Engineer: The target is a Knr4/Smi1-like domain-containing protein from Bacillota.

Target sequence: MSKIVTWKNSNGKLLGNEIVDAEKQLNVKFPQDYIEVVSENDGGYPHPNKFKFNDKEEVFNNLISFKEDDYSNIFEVLEDVFDRIVKGVIPIAEDPFGNLICFDFRDKKVPNVIFWNHEVADKDSEKSILFICETFTELLNMLY

Starting minibinder: NKVPEEDLTIIGFKKAMKKVKRRLERGEITVEEALEEISNYFEQLEEYFLKNNLDPEDLQMVFYELARFKWMIPDHVKRFRRRQAAKKEKNQ

A model of the two together, with the target as the first chain:
Amino acid sequence: MSKIVTWKNSNGKLLGNEIVDAEKQLNVKFPQDYIEVVSENDGGYPHPNKFKFNDKEEVFNNLISFKEDDYSNIFEVLEDVFDRIVKGVIPIAEDPFGNLICFDFRDKKVPNVIFWNHEVADKDSEKSILFICETFTELLNMLY
Amino acid sequence: NKVPEEDLTIIGFKKAMKKVKRRLERGEITVEEALEEISNYFEQLEEYFLKNNLDPEDLQMVFYELARFKWMIPDHVKRFRRRQAAKKEKNQ
């Protein structure tokens, strides 16, 4: 089973249709394992929060939020990066440096998890996307 | 200038960042004013955490948010202004 992750400073449980509405607007269906976590821990900060990626230590800073008044809500994030992020790549978490952890829905209904490098995206959008793992649960199991 | 005690949380800090970002986009404040306002908020939050022996990991989270805000806001303004200029060109 997965590692135990403690979520801190979240917006709490989502009580409305925020996720379903986002799915409709973005034309995607989020995986159930992600929905179960984010619906209880919207915008939360995980502990532990580090993982290894490309022989470097990376930080899962916080979940992107579905609440309109959160600084890191999904539509605010998408508006900030829409000209540098390919269609079908949907942000789900942030690091401290402006990079994103995303679901990659390109040509598939069940997304994998990728890293979007904001500095690379300015110069070469194709190289901005690097594979992390297959599922959100796998990502959480990588945290230490 | 003084943040109410009930707002001295990471959630309150993030709400303040969003409000300041909107005021910056609307041209109501400068980048320098935005950074100063958020830094002042952080100083009050830091003081509150230290006085009340609150969890230093929570203060670290707020510090990461401050650092990210300081790094990203100047570039955000430049991109936002370019997007607004492009929209005006299309409407003419």
């Amino acid at each position: 089973m997965s590692k135990i992750v403690t979520w801190k400073n979240s917006n709490g449980k989502l009580l409305g249709n925020e996720i379903v509405d986002a799915e409709k607007q973005l034309n995607v269906k989020f995986p159930q394992d992600y929905i179960e976590v984010v619906s209880e821990n919207d915008g939360g900060y995980p502990h532990p929060n580090k993982f290894k990626f490309n022989d470097k230590e990376e930080v899962f800073n916080n979940l992107i939020s579905f609440k309109e008044d959160d600084y890191s809500n999904i539509f605010e994030v998408l508006e900030d990066v829409f000209d540098r992020i390919v269609k079908g790549v949907i942000p789900i978490a942030e690091d401290p440096f402006g990079n994103l952890i995303c679901f990659d829905f390109r040509d598939k209904k069940v997304p994998n998890v990728i890293f979007w490098n904001h500095e690379v995206a300015d110069k070469d959008s194709e190289k901005s996307i690097l594979f992390i793992c297959e599922t959100f649960t796998e990502l959480l199991n990588m945290l230490y | 200038n003084k943040v109410p005690e009930e707002d001295l949380t990471i959630i309150g800090f993030k709400k303040a960042m969003k409000k300041v970002k909107r005021r910056l986009e609307r041209g109501e404040i400068t980048v320098e004013e935005a950074l100063e306002e958020i830094s002042n908020y952080f100083e009050q939050l830091e003081e509150y955490f230290l006085k009340n022996n609150l969890d230093p990991e929570d203060l670290q989270m707020v510090f990461y948010e401050l650092a990210r805000f300081k790094w990203m806001i100047p570039d955000h303004v430049k991109r936002f202004r370019r997007r607004q200029a492009a929209k005006k060109e299309k409407n003419q």

Analyst: All structures and binding effects here are computed, not measured.

Engineer: Binder K14, in helix 1, contacts target Y45, D70 and Y71, while binder I73, in helix 3, grazes that same Y71. Should I expect K14R+I73S to leave binding intact, or change it?

Analyst: Leave it intact, by prediction. Binder R14 keeps the hydrogen bond to target Y45 and the salt bridge to D70, and adds a bond to S72. The new serine makes no lasting contact. Only improvements carry forward, so the starting design stays.

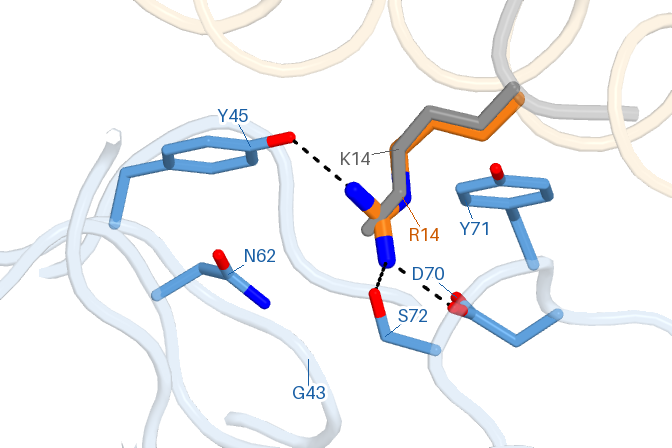
K14R beside target Y45, D70, Y71 and S72, with the old side chain gray, the new one orange and target residues blue. The close-ups each come from a single predicted structure, whose polar contacts are dashed; the description keeps to bonds found in a majority of the models.

Engineer: Binder I10, in helix 1, rests against target N9 and Y45. Is I10V affinity-enhancing, affinity-reducing or affinity-neutral?

Analyst: Affinity-neutral, as modelled. Valine reaches both partners, so isoleucine's extra carbon seems dispensable.

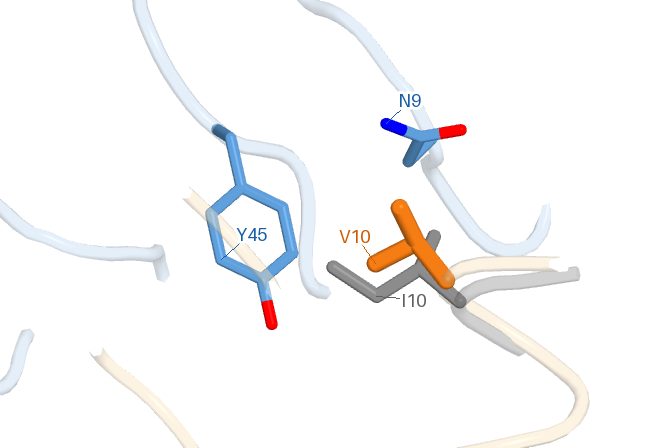
I10V beside target N9 and Y45.

Engineer: Binder R22, in helix 1, pairs with target E76, and binder M61, in helix 3, lies against target K8, Y45 and H47. With R22K+M61A, would binding get stronger?

Analyst: No, it is predicted to weaken. Lysine keeps the salt bridge, but alanine reaches only target Y45, which loses its hydrogen bond to binder K14. Reduced packing may be responsible, though the two changes aren't separated.

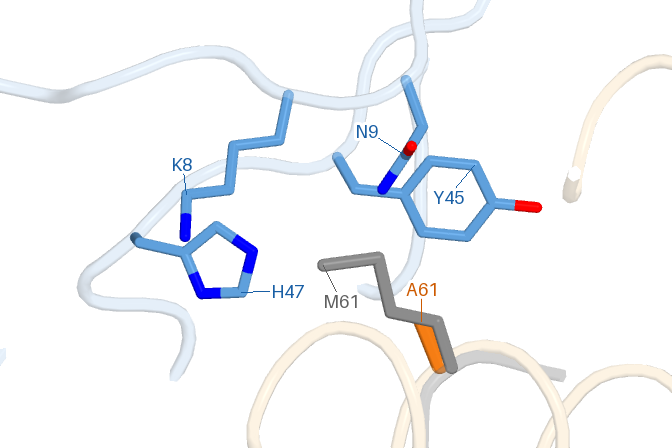
M61A with target K8, N9, Y45 and H47.

Engineer: Binder R83, late in helix 3, leans on target F82. Should I expect R83E to alter binding?

Analyst: Predicted binding stays about the same. Glutamate holds no steady contact, suggesting that this packing adds little.

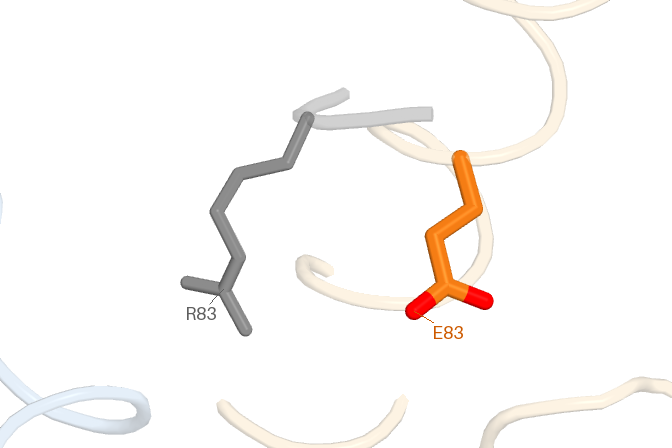
R83E, with the old binder laid onto the new pose and no target residue close enough to draw.

Engineer: In binder helix 3, E57 brushes target K8 and H47, while E65 hydrogen-bonds to target Y45 and N61. How would you categorise E57R+E65L?

Analyst: Affinity-reducing, in the prediction. Arginine finds no stable partner, and leucine only skims target Y45, N61 and E94. A hydrocarbon side chain cannot replace glutamate's hydrogen bonds, which plausibly contributes to the pair's cost.

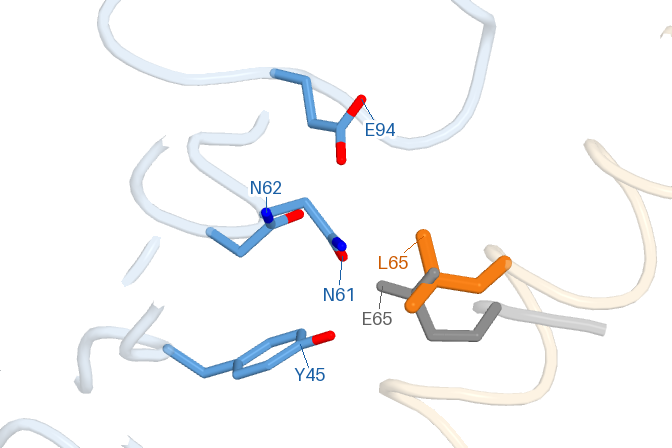
E65L near target Y45, N61, N62 and E94.

Engineer: Binder E25, in helix 1, sits near the like-charged target E76, and binder I73 just reaches target Y71. If the binder carried E25D+I73E, would it bind more strongly?

Analyst: No, computed binding is far weaker. Neither new residue holds a contact, and two salt bridges disappear: binder R22 to target E76, and binder D55 to target K8. Putting a charge where isoleucine approached an aromatic ring may be costly, but either change could matter.

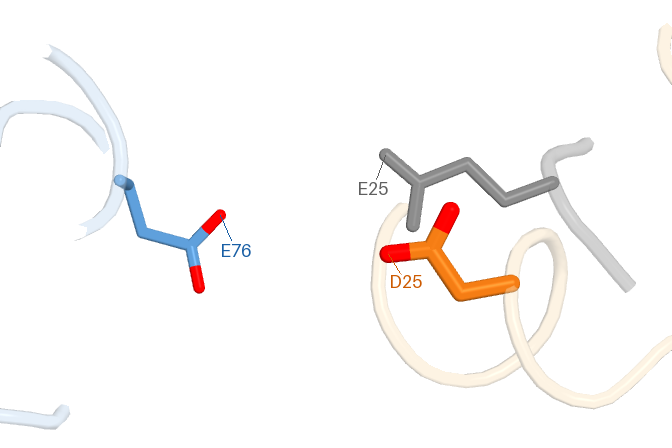
E25D near target E76.

Engineer: Binder R68, in helix 3, bridges to target E94, hydrogen-bonds to N62 and the D95 backbone, and touches P96. Binder K14 still meets target Y45, D70 and Y71. Would K14R+R68H leave binding intact, or change it?

Analyst: Change it for the better, by prediction, making this the best design so far. Histidine lies against target Y71 and P96, with hydrogen bonds to E94 and, backbone to backbone, P96. Binder R14 again adds a bond to target S72. The compact ring may suit this patch, though neither change can take sole credit.

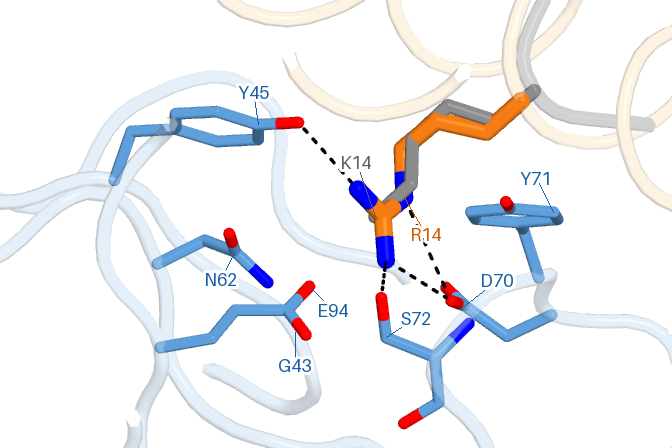
K14R among target Y45, D70, Y71, S72 and E94.

Engineer: In that design, binder M17 of helix 1 sits against target Y71. Which category fits M17W?

Analyst: Strongly affinity-reducing, as modelled. Tryptophan loses that contact, and binder D58 loses its salt bridge to target K8. The rigid double ring probably fits poorly where flexible methionine could adapt.

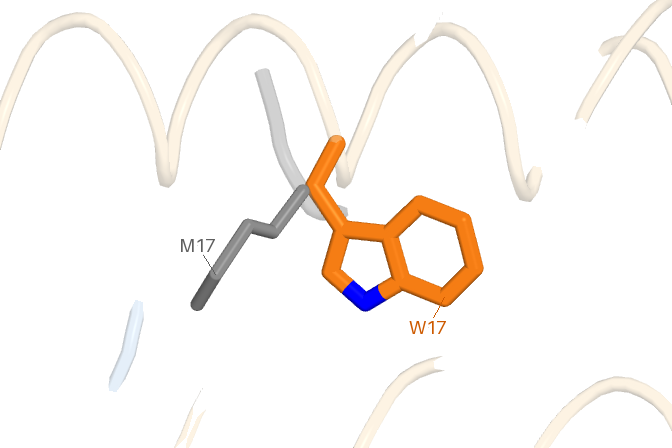
M17W, with the old binder laid onto the new pose and no target residue near enough to show.

Engineer: Binder K18, in helix 1, bonds to the backbone of target E68 and D70, lies along D69 and Y71, and pairs with E76. Binder R22 currently has no steady partner. Would K18D+R22Q strengthen binding?

Analyst: No, predicted binding falls sharply. Aspartate keeps only the contact with target Y71, and glutamine makes none. Removing two positive charges and adding a negative one likely suits this acidic stretch badly.

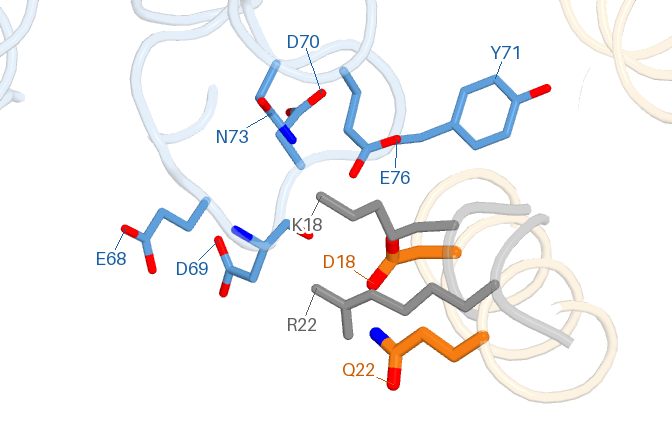
K18D+R22Q facing target E68, D69, D70, Y71 and E76.

Engineer: In helix 3, binder D75 touches target D80 and pairs with R84. Binder K78 pairs with target D83 but also sits near the positive R84. Should I expect D75S+K78I to change binding?

Analyst: It is predicted to remain about the same. Both salt bridges go, serine just grazes target D122, and isoleucine has no lasting partner. The binder also adopts a different pose, so the value of those bridges is hard to judge.

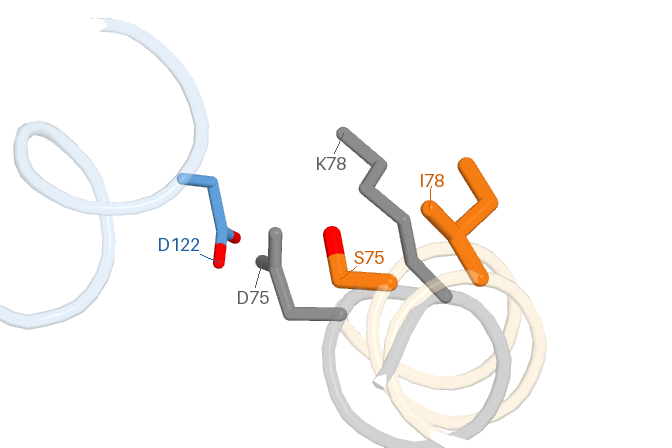
D75S+K78I near target D122, with the old binder laid onto the new pose.

Engineer: Binder M17 rests on target Y71, and binder R22 remains unpaired. Categorise M17F+R22E.

Analyst: Affinity-reducing by a large predicted margin. Phenylalanine still touches target Y71, but binder H68 and F69 both lose hold of it, and glutamate finds no partner. The ring may disturb the shared packing, and the charge reversal may be unwelcome near an acidic surface.

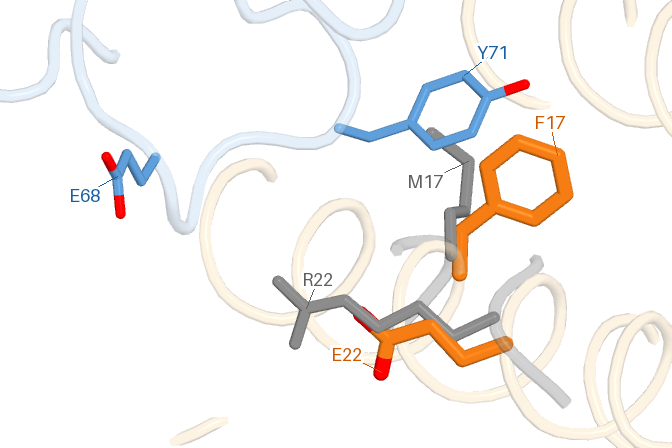
M17F+R22E with target E68 and Y71.

Engineer: Binder M61 now touches only target Y45, and binder F80, further along helix 3, has no regular contact. With M61D+F80H, would binding get stronger?

Analyst: No, modelled binding stays about level. Aspartate still meets target Y45 and adds a hydrogen bond to H47, while the new histidine stays free. Binder D58 also bonds to target N9. These polar contacts might compensate for losing methionine in a way alanine could not.

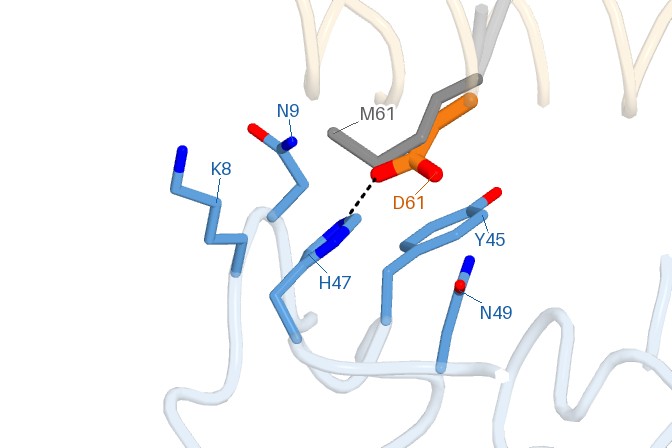
M61D among target K8, N9, Y45, H47 and N49.

Engineer: Binder R14 engages target Y45, D70 and S72, and binder D75 meets target D80 and R84. Would R14K+D75S leave binding intact, or change it?

Analyst: Change it, much for the worse, by prediction. Lysine keeps the polar contacts but shifts its packing from target Y45 to Y71, which binder H68 no longer touches. Serine loses the bridge to target R84. D75S was tolerated earlier, hinting that arginine matters here, but that variant had another change and a different pose.

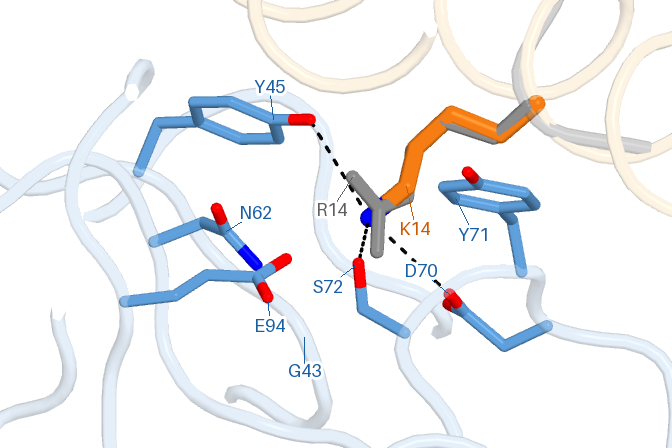
R14K beside target Y45, D70, Y71 and S72.

Engineer: Binder M72, in helix 3, lies against target D80. Is M72V enhancing, reducing or neutral for affinity?

Analyst: Affinity-enhancing, as computed, so it joins K14R+R68H in the best design so far. Valine settles against target F97 and G98, and binder R14 gains contact with target Y71. A short, branched hydrophobic side chain probably suits that nonpolar patch better than methionine suited the aspartate.

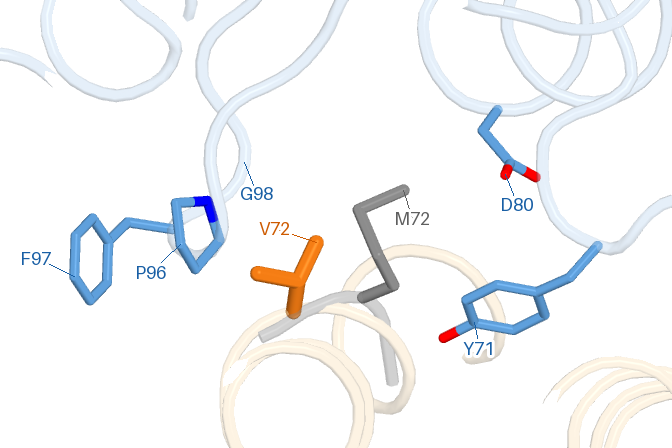
M72V with target Y71, D80, P96, F97 and G98.

Engineer: Binder K18 runs along target D69, D70 and Y71, bonding to the E68 and D70 backbone. If the binder carried K18Y, would it bind more strongly?

Analyst: No, it is expected to bind more weakly. Tyrosine spreads over target E68 through Y71 and reaches E76, but loses the backbone hydrogen bonds. Broad packing seems a poor substitute for a positive hydrogen-bond donor at this acidic loop.

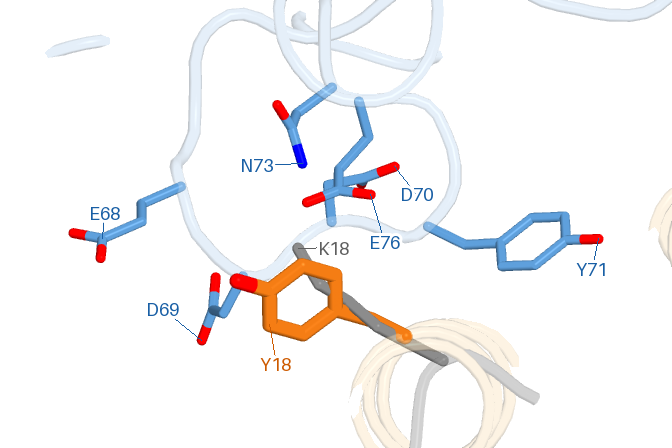
K18Y alongside target E68, D69, D70, Y71 and E76.

Engineer: In helix 3, binder D58 pairs with target K8, and binder F69 presses on target Y71. Should I expect D58A+F69Y to alter binding?

Analyst: Yes, predicted binding becomes far worse. Alanine loses the salt bridge, and the new tyrosine hardly reaches target Y71. Binder R14, K18 and K21 each lose a polar contact too, suggesting a disturbance that spreads to helix 1. Either change could cause it.

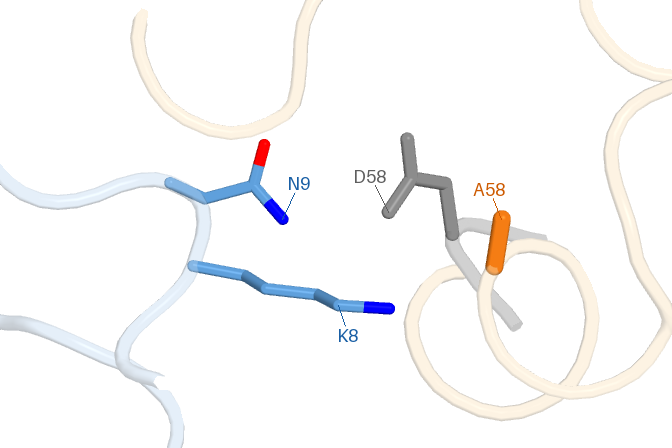
D58A near target K8 and N9.

Engineer: Binder I10 touches target N9 and Y45, and binder E65 hydrogen-bonds to target Y45 and N61. How would you categorise I10V+E65D?

Analyst: Affinity-enhancing, in the prediction, and both changes enter the best design so far. Each keeps its contacts, while binder I11 now meets target N9 and binder Y64 meets target V59. Shorter side chains may let the helices sit closer. I10V alone was neutral, which points toward E65D, although that was in the starting design.

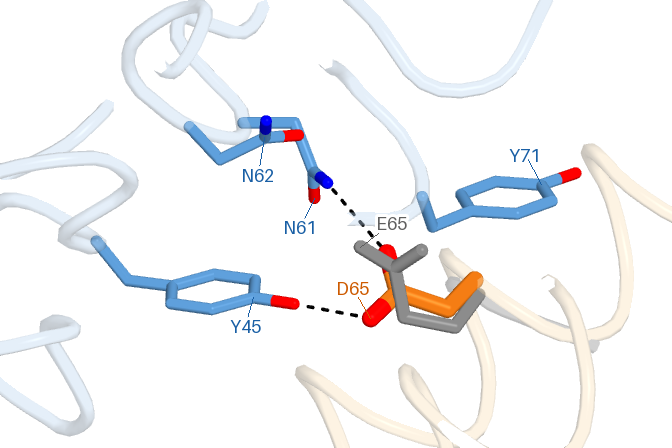
E65D with target Y45, N61, N62 and Y71.

Engineer: Binder E57 now pairs with target K8 and both touches and hydrogen-bonds to target H47. Would E57L strengthen binding?

Analyst: No, computed binding is about the same. Leucine keeps only the packing against target H47, so those polar contacts appear dispensable.

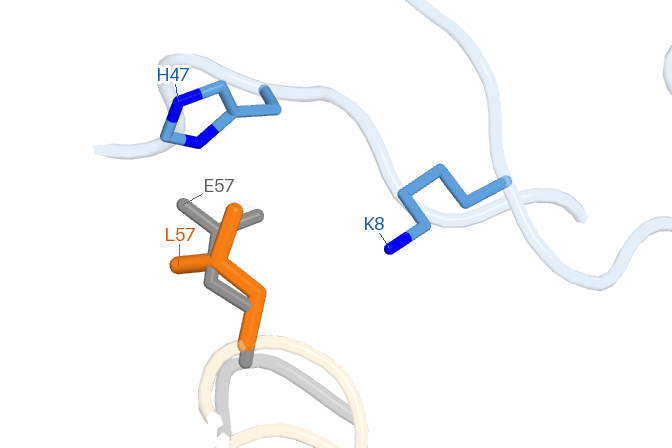
E57L beside target K8 and H47.

Engineer: Binder W71, in helix 3, has no consistent target contact at this point. Would W71K leave binding intact, or change it?

Analyst: Leave it intact, as modelled. Lysine touches target F97 and forms a salt bridge with E119, but binder V72 loses target F97 and G98. The gains and losses may cancel.

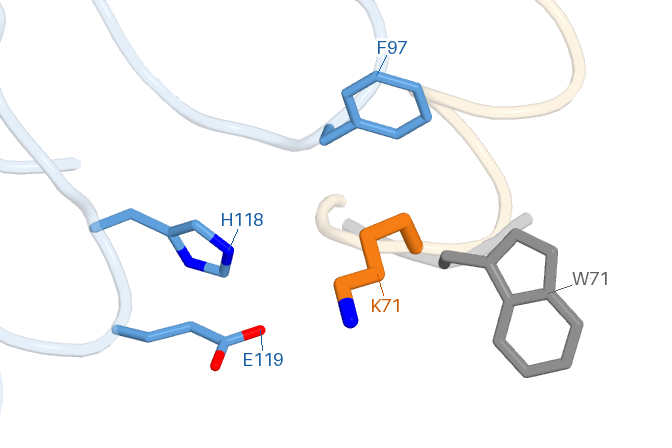
W71K near target F97, H118 and E119.

Engineer: Which design is best overall?

Analyst: The one carrying I10V+K14R+E65D+R68H+M72V. It is predicted to bind far better than the start, with a confidently modelled interface.

Final sequence: NKVPEEDLTVIGFRKAMKKVKRRLERGEITVEEALEEISNYFEQLEEYFLKNNLDPEDLQMVFYDLAHFKWVIPDHVKRFRRRQAAKKEKNQ

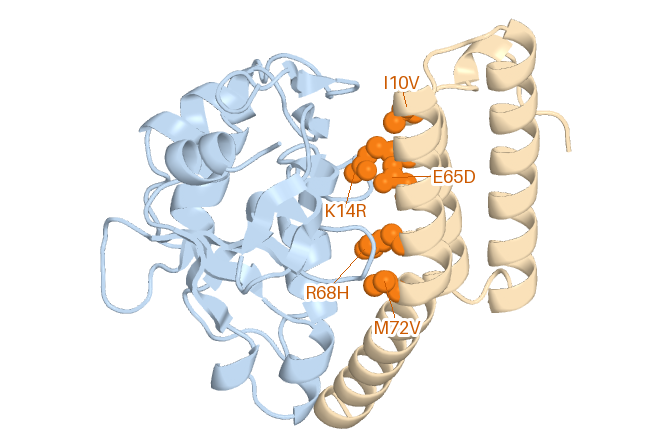
The whole final complex, with the target pale blue, the binder pale orange and side chains that differ from the start as orange spheres.

Engineer: What does this target want from a binder?

Analyst: The predictions favor two helices fitted closely around target Y45 and Y71. On helix 1, they favor positive hydrogen-bond donors facing the target's acidic stretch. Binder R14 links target Y45, D70 and S72, binder K18 holds the loop backbone, and binder K21 and R22 pair with target E76. Flexible methionine is preferred at binder position 17.

On helix 3, they favor compact side chains: aspartate at 65 for target Y45 and N61, histidine at 68 for target Y71 and P96, and valine at 72 for target F97 and G98. Of these, only the valine's benefit appears as a single change. Binder D58 and F69 also look worth keeping, while positions 57, 71 and 83 each tolerate a very different residue.

The predictions argue against aromatic rings at binder positions 17 and 18, and against trading helix 1's positive charges for acids. With less certainty, because these came in pairs, they also disfavor alanine at 61, leucine at 65 and glutamate at 73.